A tryptophan on a strand of the target, an FHA domain-containing protein from Microbacteriaceae, offers a broad aromatic surface beside a proline-rich loop and several charged side chains. The binder aimed at this site is a nanobody. All structures and binding effects here are model predictions, not experimental findings.

Target sequence: MDANERFLLQFSTGDSYAVRGGGLLGRHPAADPGTTATHLIRVPDAGRSVSKTHLQFGIDDGEFWILDRHSGNGTVLWAPGESPVRCEPGRRYRAPRGSRVEVGEQFFLLD

Starting nanobody: QVQLQESGGGLVQAGGSLRLSCAASGNTSSINIDGWYRQAPGKEREFVAAIDKFGFTNYADSVKGRFTISRDNAKNTVYLQMNSLKPEDTAVYYCASINYKYWGQGTQVTVSS

Predicted complex (target, then binder):
């Protein structure tokens, strides 16, 4: 596995984050106790449509995946050329580059 | 609850155009995603196009460049403009609200060679 594989998350807020491994995103994400360092991405959200810990993500064998952490408003995955999918909480979904991921009233583009 | 009704289907020659409409009624204040799907006889229902509340669109590769989805939020209506139609586009077309799992009754599109 290429541990240096990198993805860019370009948020509707105007912020961008490069990630090389797993992480969490939300309004106030917090890592689980005792885990190794992870990316923690704070999504500004005055309308409170984004849960505190909304989405978990990771990179397996060079492929980005997402997992909804039982968010209040849900997560929608828009993979290129495919039907959008409302993510089942707790289930991993592969997200190819070019995907758009909606988290409440915010979204990010995956590059 | 949301109710969806398709219109605009019919018979058209290859190379022609049709415009489908999907009117949504009921509690539409939280509708985020509307999409078009189609099903030919003996085949699985397949994705055609979708549009979200932000105006972003997604298309199946088989229709990209020929079909255009659009939305009139004031009328809660979604349109599918179908150009350069091919016999392979023959199917029953359904509109759907993916987040609510609502489906219309379908409208037949038949493209003759």
């Amino acid at each position: 596995m290429d541990a240096n594989e990198r993805f860019l998350l370009q948020f509707s807020t105007g912020d961008s984050y490069a990630v090389r491994g797993g992480g969490l995103l939300g309004r106030h994400p917090a890592a689980d106790p005792g885990t190794t360092a992870t990316h923690l991405i704070r999504v500004p959200d005055a309308g409170r449509s984004v849960s505190k810990t909304h989405l978990q993500f990771g990179i397996d064998d060079g492929e980005f995946w997402i997992l909804d952490r039982h968010s209040g408003n849900g997560t929608v995955l828009w993979a290129p050329g495919e039907s959008p999918v409302r993510c089942e909480p707790g289930r991993r979904y592969r997200a190819p580059r070019g995907s758009r991921v909606e988290v409440g009233e915010q979204f990010f583009l995956l590059d | 609850q949301v109710q969806l009704q398709e219109s605009g289907g019919g018979l058209v020659q290859a190379g022609g155009s049709l415009r489908l409409s999907c009117a949504a009624s009921g509690n539409t204040s939280s509708i985020n995603i509307d999409g078009w799907y189609r099903q030919a006889p003996g085949k699985e229902r397949e994705f055609v196009a979708a549009i979200d509340k932000f105006g972003f669109t997604n298309y199946a590769d088989s229709v990209k460049g020929r079909f255009t989805i659009s939305r009139d939020n004031a009328k809660n209506t979604v349109y599918l403009q179908m150009n350069s139609l091919k016999p392979e586009d023959t199917a029953v077309y359904y509109c759907a609200s993916i987040n609510y799992k609502y489906w219309g009754q379908g409208t037949q599109v038949t493209v003759s060679s």

Numbering runs sequentially along each chain rather than following an antibody scheme. Every substitution is in the nanobody, and each variant is built on and compared with the reference, the best design so far.

## Variant 1: position 52

What does Asp52Met do in CDR2?

Result: Predicted binding is far weaker. Asp52 rests against the target's Trp78 and forms a salt bridge with its Arg100, close to the like-charged Glu102. The variant cannot be placed reliably, perhaps because a long, nonpolar methionine suits this polar spot poorly.

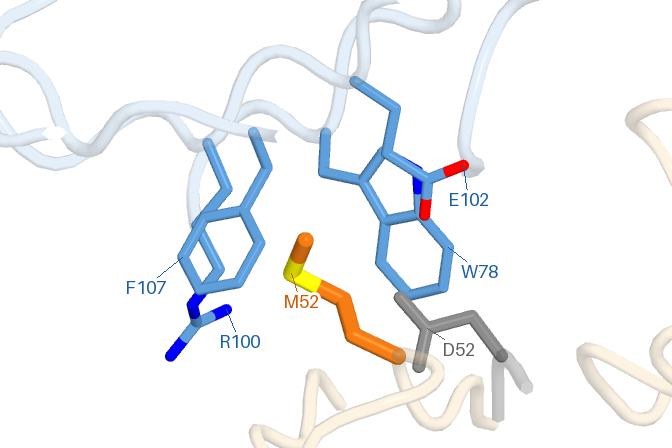
Asp52Met near target Trp78, Arg100 and Glu102, with the old side chain gray, the new one orange and target residues blue. Throughout, dashed lines are the polar contacts of just the one model drawn; the text goes by what most predictions agree on, which may be fewer bonds.

## Variant 2: positions 56, 59 and 99

How do Phe56Leu and Tyr59Phe in CDR2 fare with Asn99Val in CDR3?

Result: The variant comes out far behind in the prediction, with no dependable pose. Phe56 lies against target Arg100 and Phe107, while the other two only graze the target. Losing that ring may matter, but it is not tested alone.

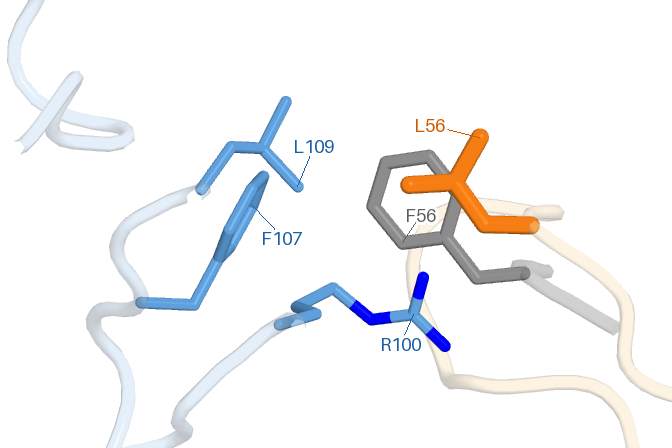
Phe56Leu with target Arg100, Phe107 and Leu109.

## Variant 3: positions 50 and 98

What follows from Ala50Pro in CDR2 and Ile98Phe in CDR3?

Result: Predicted binding is much weaker, and the pose is uncertain. Ala50 nestles against target Trp78 and Pro84, and Ile98 also meets Pro84. Proline could distort the backbone, or phenylalanine could crowd the site.

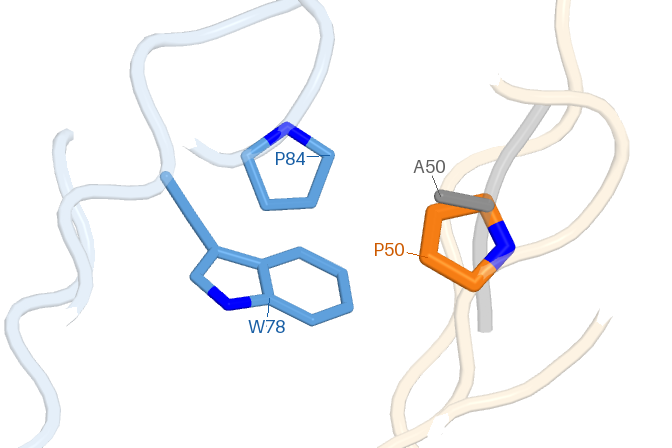
Ala50Pro with target Trp78 and Pro84.

## Variant 4: position 58

What is the effect of Asn58Asp in CDR2?

Result: It falls far behind in the prediction. Asn58 leans on target Trp78 and hydrogen-bonds to the backbone of Ala79 and Glu82. Aspartate has a similar shape but cannot donate hydrogen bonds and brings negative charge near that glutamate, which may be why no convincing pose emerges.

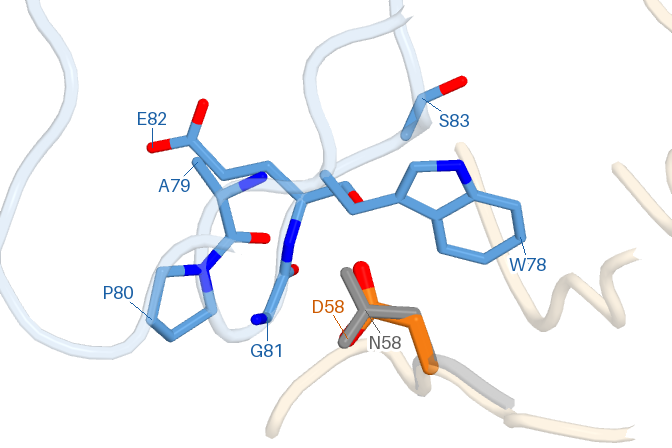
Asn58Asp laid onto the reference pose, with target Trp78 through Ser83.

## Variant 5: positions 30, 52 and 54

What about Ser30Gly in CDR1 with Asp52Met and Phe54Gly in CDR2?

Result: Predicted binding is far weaker, with no trustworthy placement. Ser30 has no lasting contact, but glycine at 54 removes a ring that covers target Glu102, Glu105 and Phe107. Asp52Met causes a large drop alone, so the glycines cannot be judged.

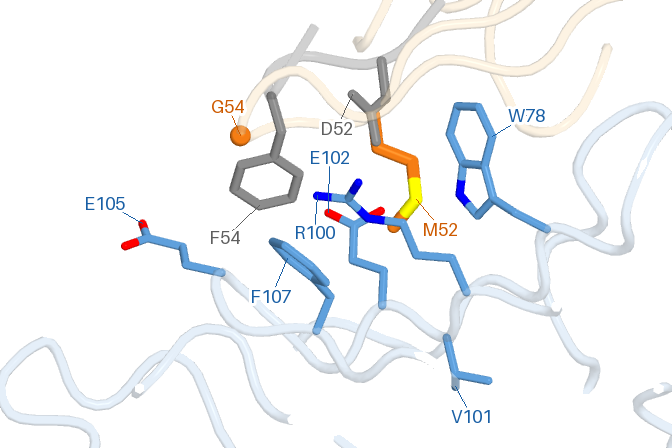
Asp52Met and Phe54Gly with target Trp78, Arg100, Glu102, Glu105 and Phe107.

## Variant 6: positions 33, 56 and 99

How do Ile33Trp, Phe56Thr and Asn99Tyr, one in each CDR, perform?

Result: The trio comes out well behind in the prediction, and its pose is unresolved. Ile33 sits against target Val76, Trp78 and Pro84, where tryptophan may be too bulky. Losing the ring at 56 or enlarging residue 99, near target Arg86, could also contribute.

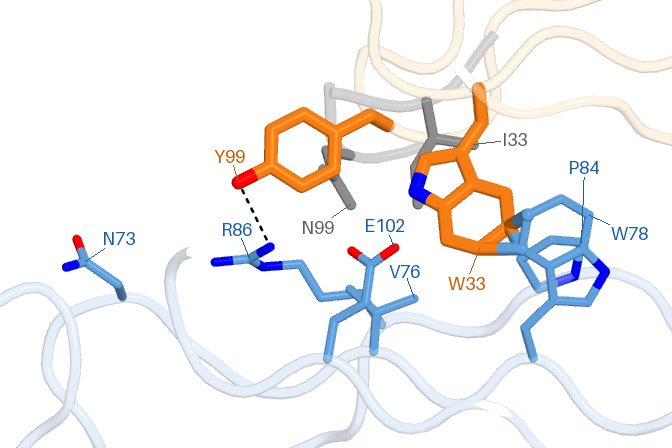
Ile33Trp and Asn99Tyr with target Val76, Trp78, Pro84 and Arg86.

## Variant 7: positions 51, 56 and 59

What happens with Ile51Val, Phe56Tyr and Tyr59Lys in CDR2?

Result: Predicted binding is essentially unchanged, and the reference stays. Tyr56 keeps a ring against target Arg100, with Trp78 replacing Phe107 as its other partner. Positions 51 and 59 remain marginal, and Asn58 adds a hydrogen bond to the target's Gly81 backbone.

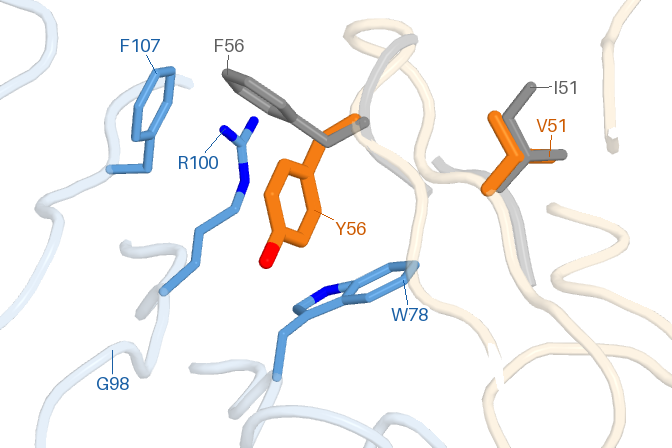
Phe56Tyr and Ile51Val with target Trp78, Arg100 and Phe107.

## Variant 8: positions 56 and 58

How does Phe56Leu pair with Asn58Phe?

Result: The pair lands far behind in the prediction, without a credible pose. The ring beside target Arg100 is gone, and phenylalanine at 58 cannot make asparagine's hydrogen bonds to the target loop. Either loss could be responsible.

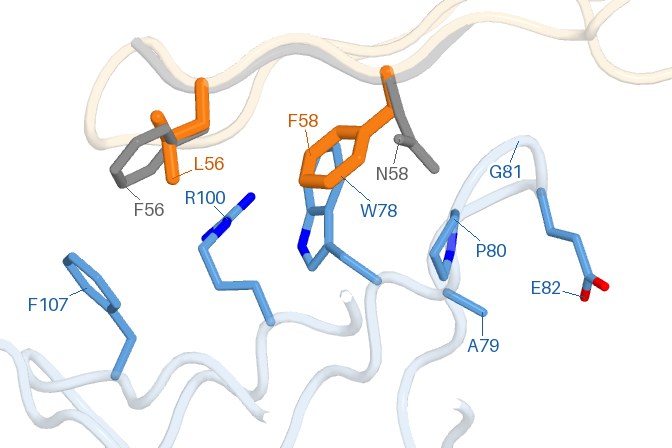
Asn58Phe and Phe56Leu laid onto the reference pose, with target Trp78 through Glu82, Arg100 and Phe107.

## Variant 9: positions 58, 59 and 99

What do Asn58Ile, Tyr59Ser and Asn99Trp do together?

Result: Predicted binding is much weaker, and the binder's placement is unclear. Positions 59 and 99 make only glancing contact in the reference, so suspicion falls on isoleucine, which cannot hydrogen-bond to the target backbone. The other substitutions may share the blame.

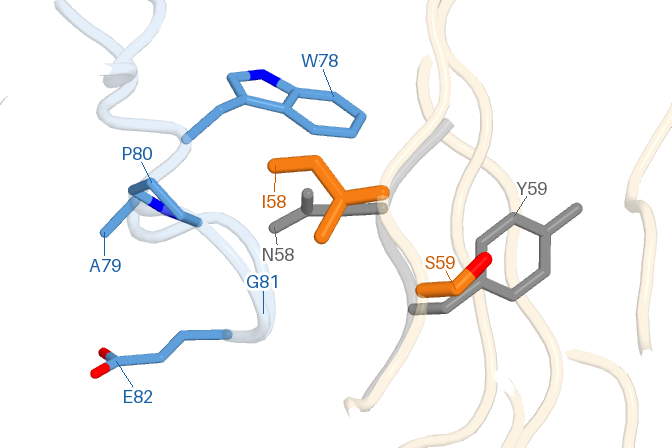
Asn58Ile and Tyr59Ser with target Trp78 through Glu82.

## Variant 10: position 57

How does Thr57Phe in CDR2 fare?

Result: It comes out behind in the prediction. Thr57 just brushes target Trp78, and phenylalanine finds no lasting partner. So small a change in contacts does not explain the drop.

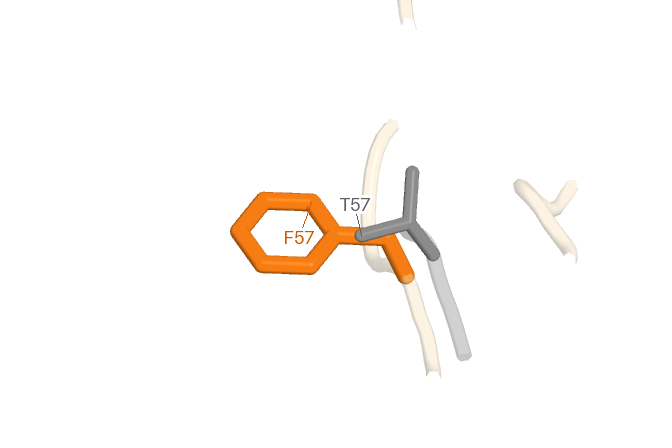
Thr57Phe, with no target residue drawn.

## Variant 11: positions 54 and 59

What comes of Phe54Tyr with Tyr59Phe?

Result: Predicted binding is weaker. Phe54 covers target Glu102, Glu105 and Phe107, whereas Tyr54 only skims Glu105, and the binder's Lys53 loses its salt bridge to that glutamate. Position 59 stays peripheral, which points toward 54 without proving it.

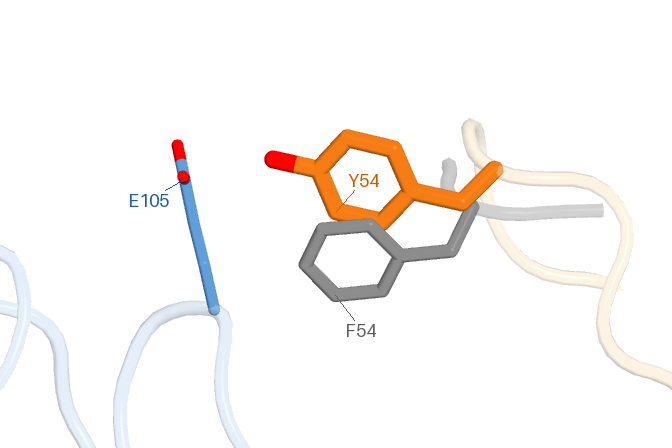
Phe54Tyr with target Glu105, the reference binder laid onto the variant's pose.

## Variant 12: position 98

What does Ile98Gln do in CDR3?

Result: The prediction puts it far behind, with no reliable pose. Ile98 offers a nonpolar surface to target Pro84, and neutral, polar glutamine may give that up without gaining anything in return.

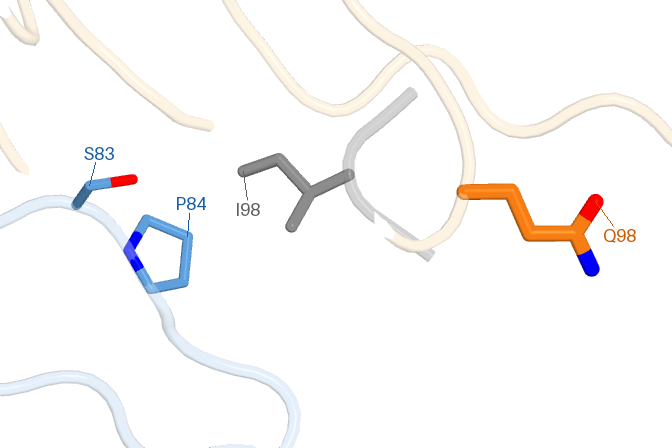
Ile98Gln laid onto the reference pose, with target Ser83 and Pro84.

## Variant 13: position 52

What is the effect of Asp52Asn?

Result: Predicted binding is stronger, and this becomes the reference. Asn52 still rests on target Trp78 but trades the Arg100 salt bridge for a hydrogen bond to Glu102, probably relieving repulsion between the acids. The binder's Asn58 and Thr57 backbone now hydrogen-bond to target Arg100, and Phe56 reaches Trp78. Unlike methionine, asparagine stays compact and polar.

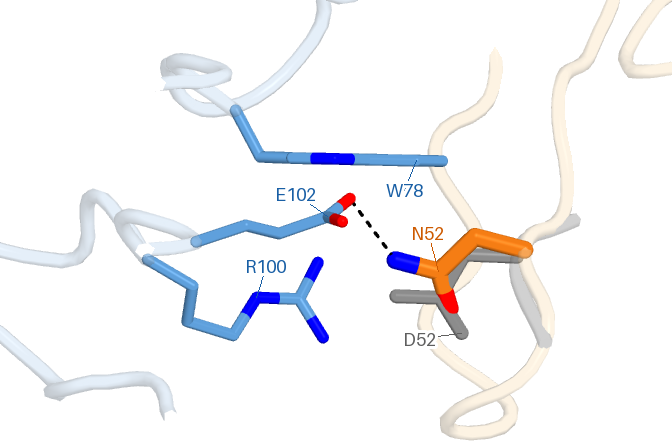
Asp52Asn with target Trp78, Arg100 and Glu102.

## Variant 14: positions 31, 54 and 57

How does Ile31Tyr in CDR1 combine with Phe54Arg and Thr57Ser?

Result: The combination comes out ahead in the prediction and is carried forward. Where Ile31 has no lasting contact, Tyr31 meets target Asn73, Gly104 and Glu105, and its backbone hydrogen-bonds to Arg86. Arg54 gives up phenylalanine's packing and takes over the Glu105 salt bridge from the binder's Lys53. Binder positions 57 and 58 lose their hydrogen bonds to target Arg100. No single substitution can claim the gain.

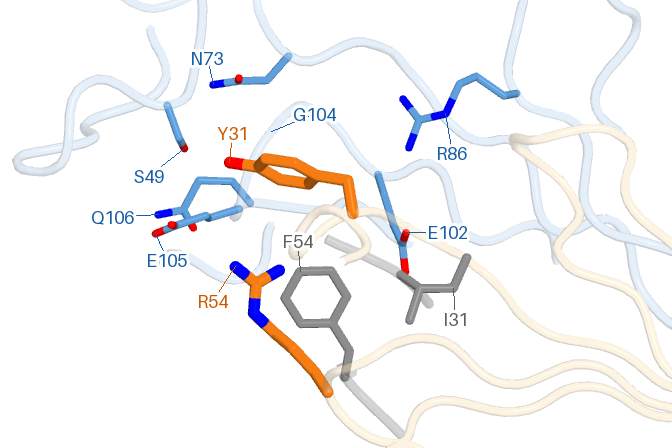
Phe54Arg and Ile31Tyr with target Asn73, Arg86, Gly104 and Glu105.

## Variant 15: positions 33 and 98

What follows from Ile33Phe with Ile98Glu?

Result: Predicted binding is stronger, making this the new reference. Phe33 keeps target Val76, Trp78 and Pro84 and also reaches Val85. Glu98 leaves Pro84 for a salt bridge with target Arg86, something glutamine cannot form. Asn99 gains a hydrogen bond to that arginine's backbone, while Tyr31 loses most of its contacts. Either substitution, or both, may drive the gain.

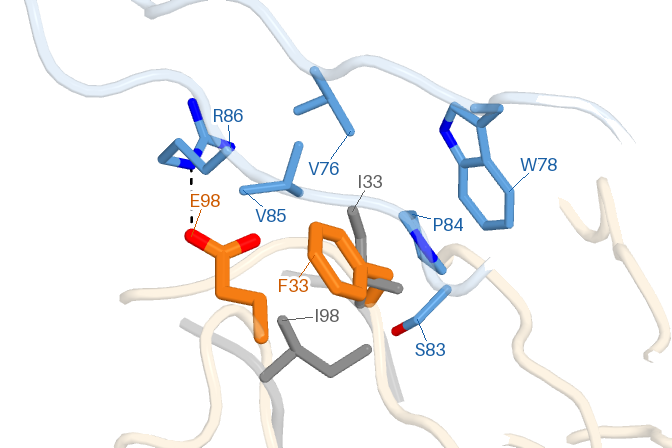
Ile33Phe and Ile98Glu with target Val76, Trp78, Pro84, Val85 and Arg86.

## Variant 16: position 98

How does Glu98Leu perform?

Result: It comes out far behind in the prediction. Leucine loses the salt bridge and packing with target Arg86 and does not recover isoleucine's contact with Pro84. The charge pair appears important in this design.

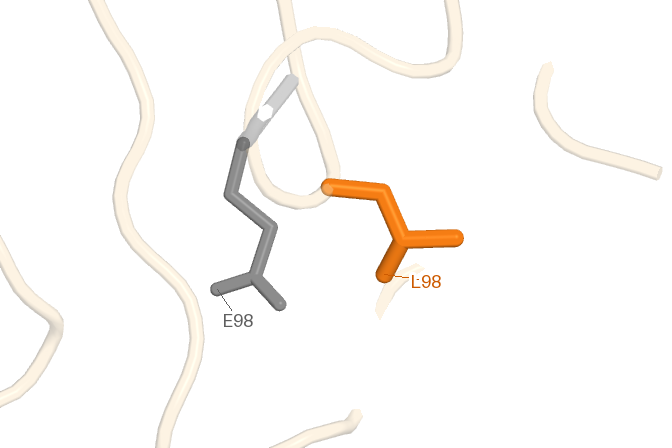
Glu98Leu, the reference binder laid onto the variant's pose, with no target residue drawn.

## Variant 17: positions 32, 33 and 100

What about Asn32Arg and Phe33Ile in CDR1 with Tyr100Val in CDR3?

Result: Predicted binding is weaker. Arg32 finds no steady partner, Ile33 falls short of target Val85, and Val100 cannot keep tyrosine's hydrogen bond to target Ser83. Glu98 also loses its Arg86 salt bridge. Tyr31 regains contact with target Asn73 and Arg86, apparently too little to compensate.

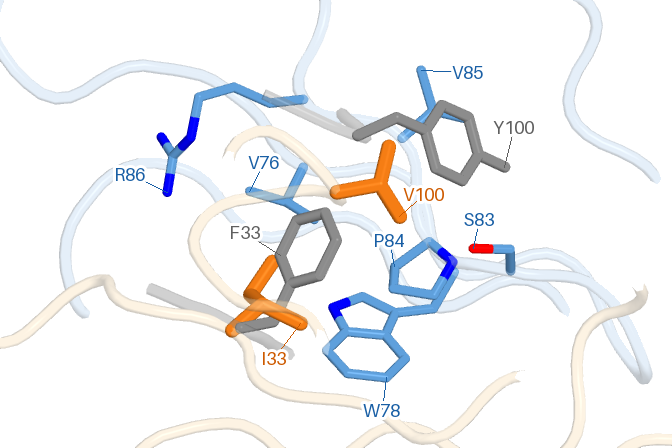
Phe33Ile and Tyr100Val with target Val76, Trp78, Ser83 and Val85.

## Variant 18: positions 33, 56 and 100

How do Phe33Leu, Phe56Leu and Tyr100Trp fare?

Result: The variant finishes behind in the prediction. Leu56 adds target Glu102 and Phe107 to its contacts, and Trp100 keeps the Ser83 hydrogen bond while also engaging Pro84. However, Leu33 misses target Val85, Arg54 loses its Glu105 salt bridge, and Glu98 no longer lies along Arg86. These losses may outweigh the additions.

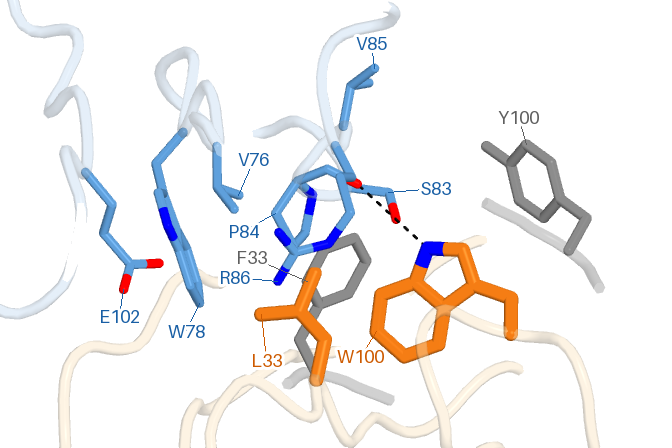
Phe33Leu and Tyr100Trp with target Trp78, Ser83, Pro84 and Val85.

## What the predictions favor

The best design is variant 15, carrying Ile31Tyr, Ile33Phe, Asp52Asn, Phe54Arg, Thr57Ser and Ile98Glu. Its predicted binding is far stronger than the starting nanobody's, and its interface is modelled with confidence.

Final nanobody: QVQLQESGGGLVQAGGSLRLSCAASGNTSSYNFDGWYRQAPGKEREFVAAINKRGFSNYADSVKGRFTISRDNAKNTVYLQMNSLKPEDTAVYYCASENYKYWGQGTQVTVSS

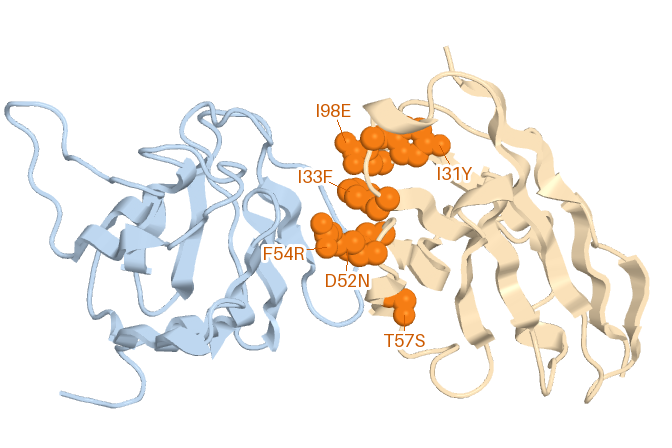
The final complex, with the target pale blue, the binder pale orange and side chains that differ from the start as orange spheres.

The predictions favor close packing around the target's Trp78 and Pro84, supplied by phenylalanine at binder position 33, a small alanine at 50 and an aromatic ring at 56, though these preferences rest on combined substitutions. The binder's Tyr37, Phe47 and Tyr100 hold the target loop around Ser83.

Around that core, they favor matched polar partners: asparagine at 52 for target Glu102, asparagine at 58 for the loop backbone, glutamate at 98 for target Arg86 and, less certainly, arginine at 54 for target Glu105. They disfavor methionine or a negative charge at 52, aspartate at 58, phenylalanine at 57, and glutamine or leucine at 98.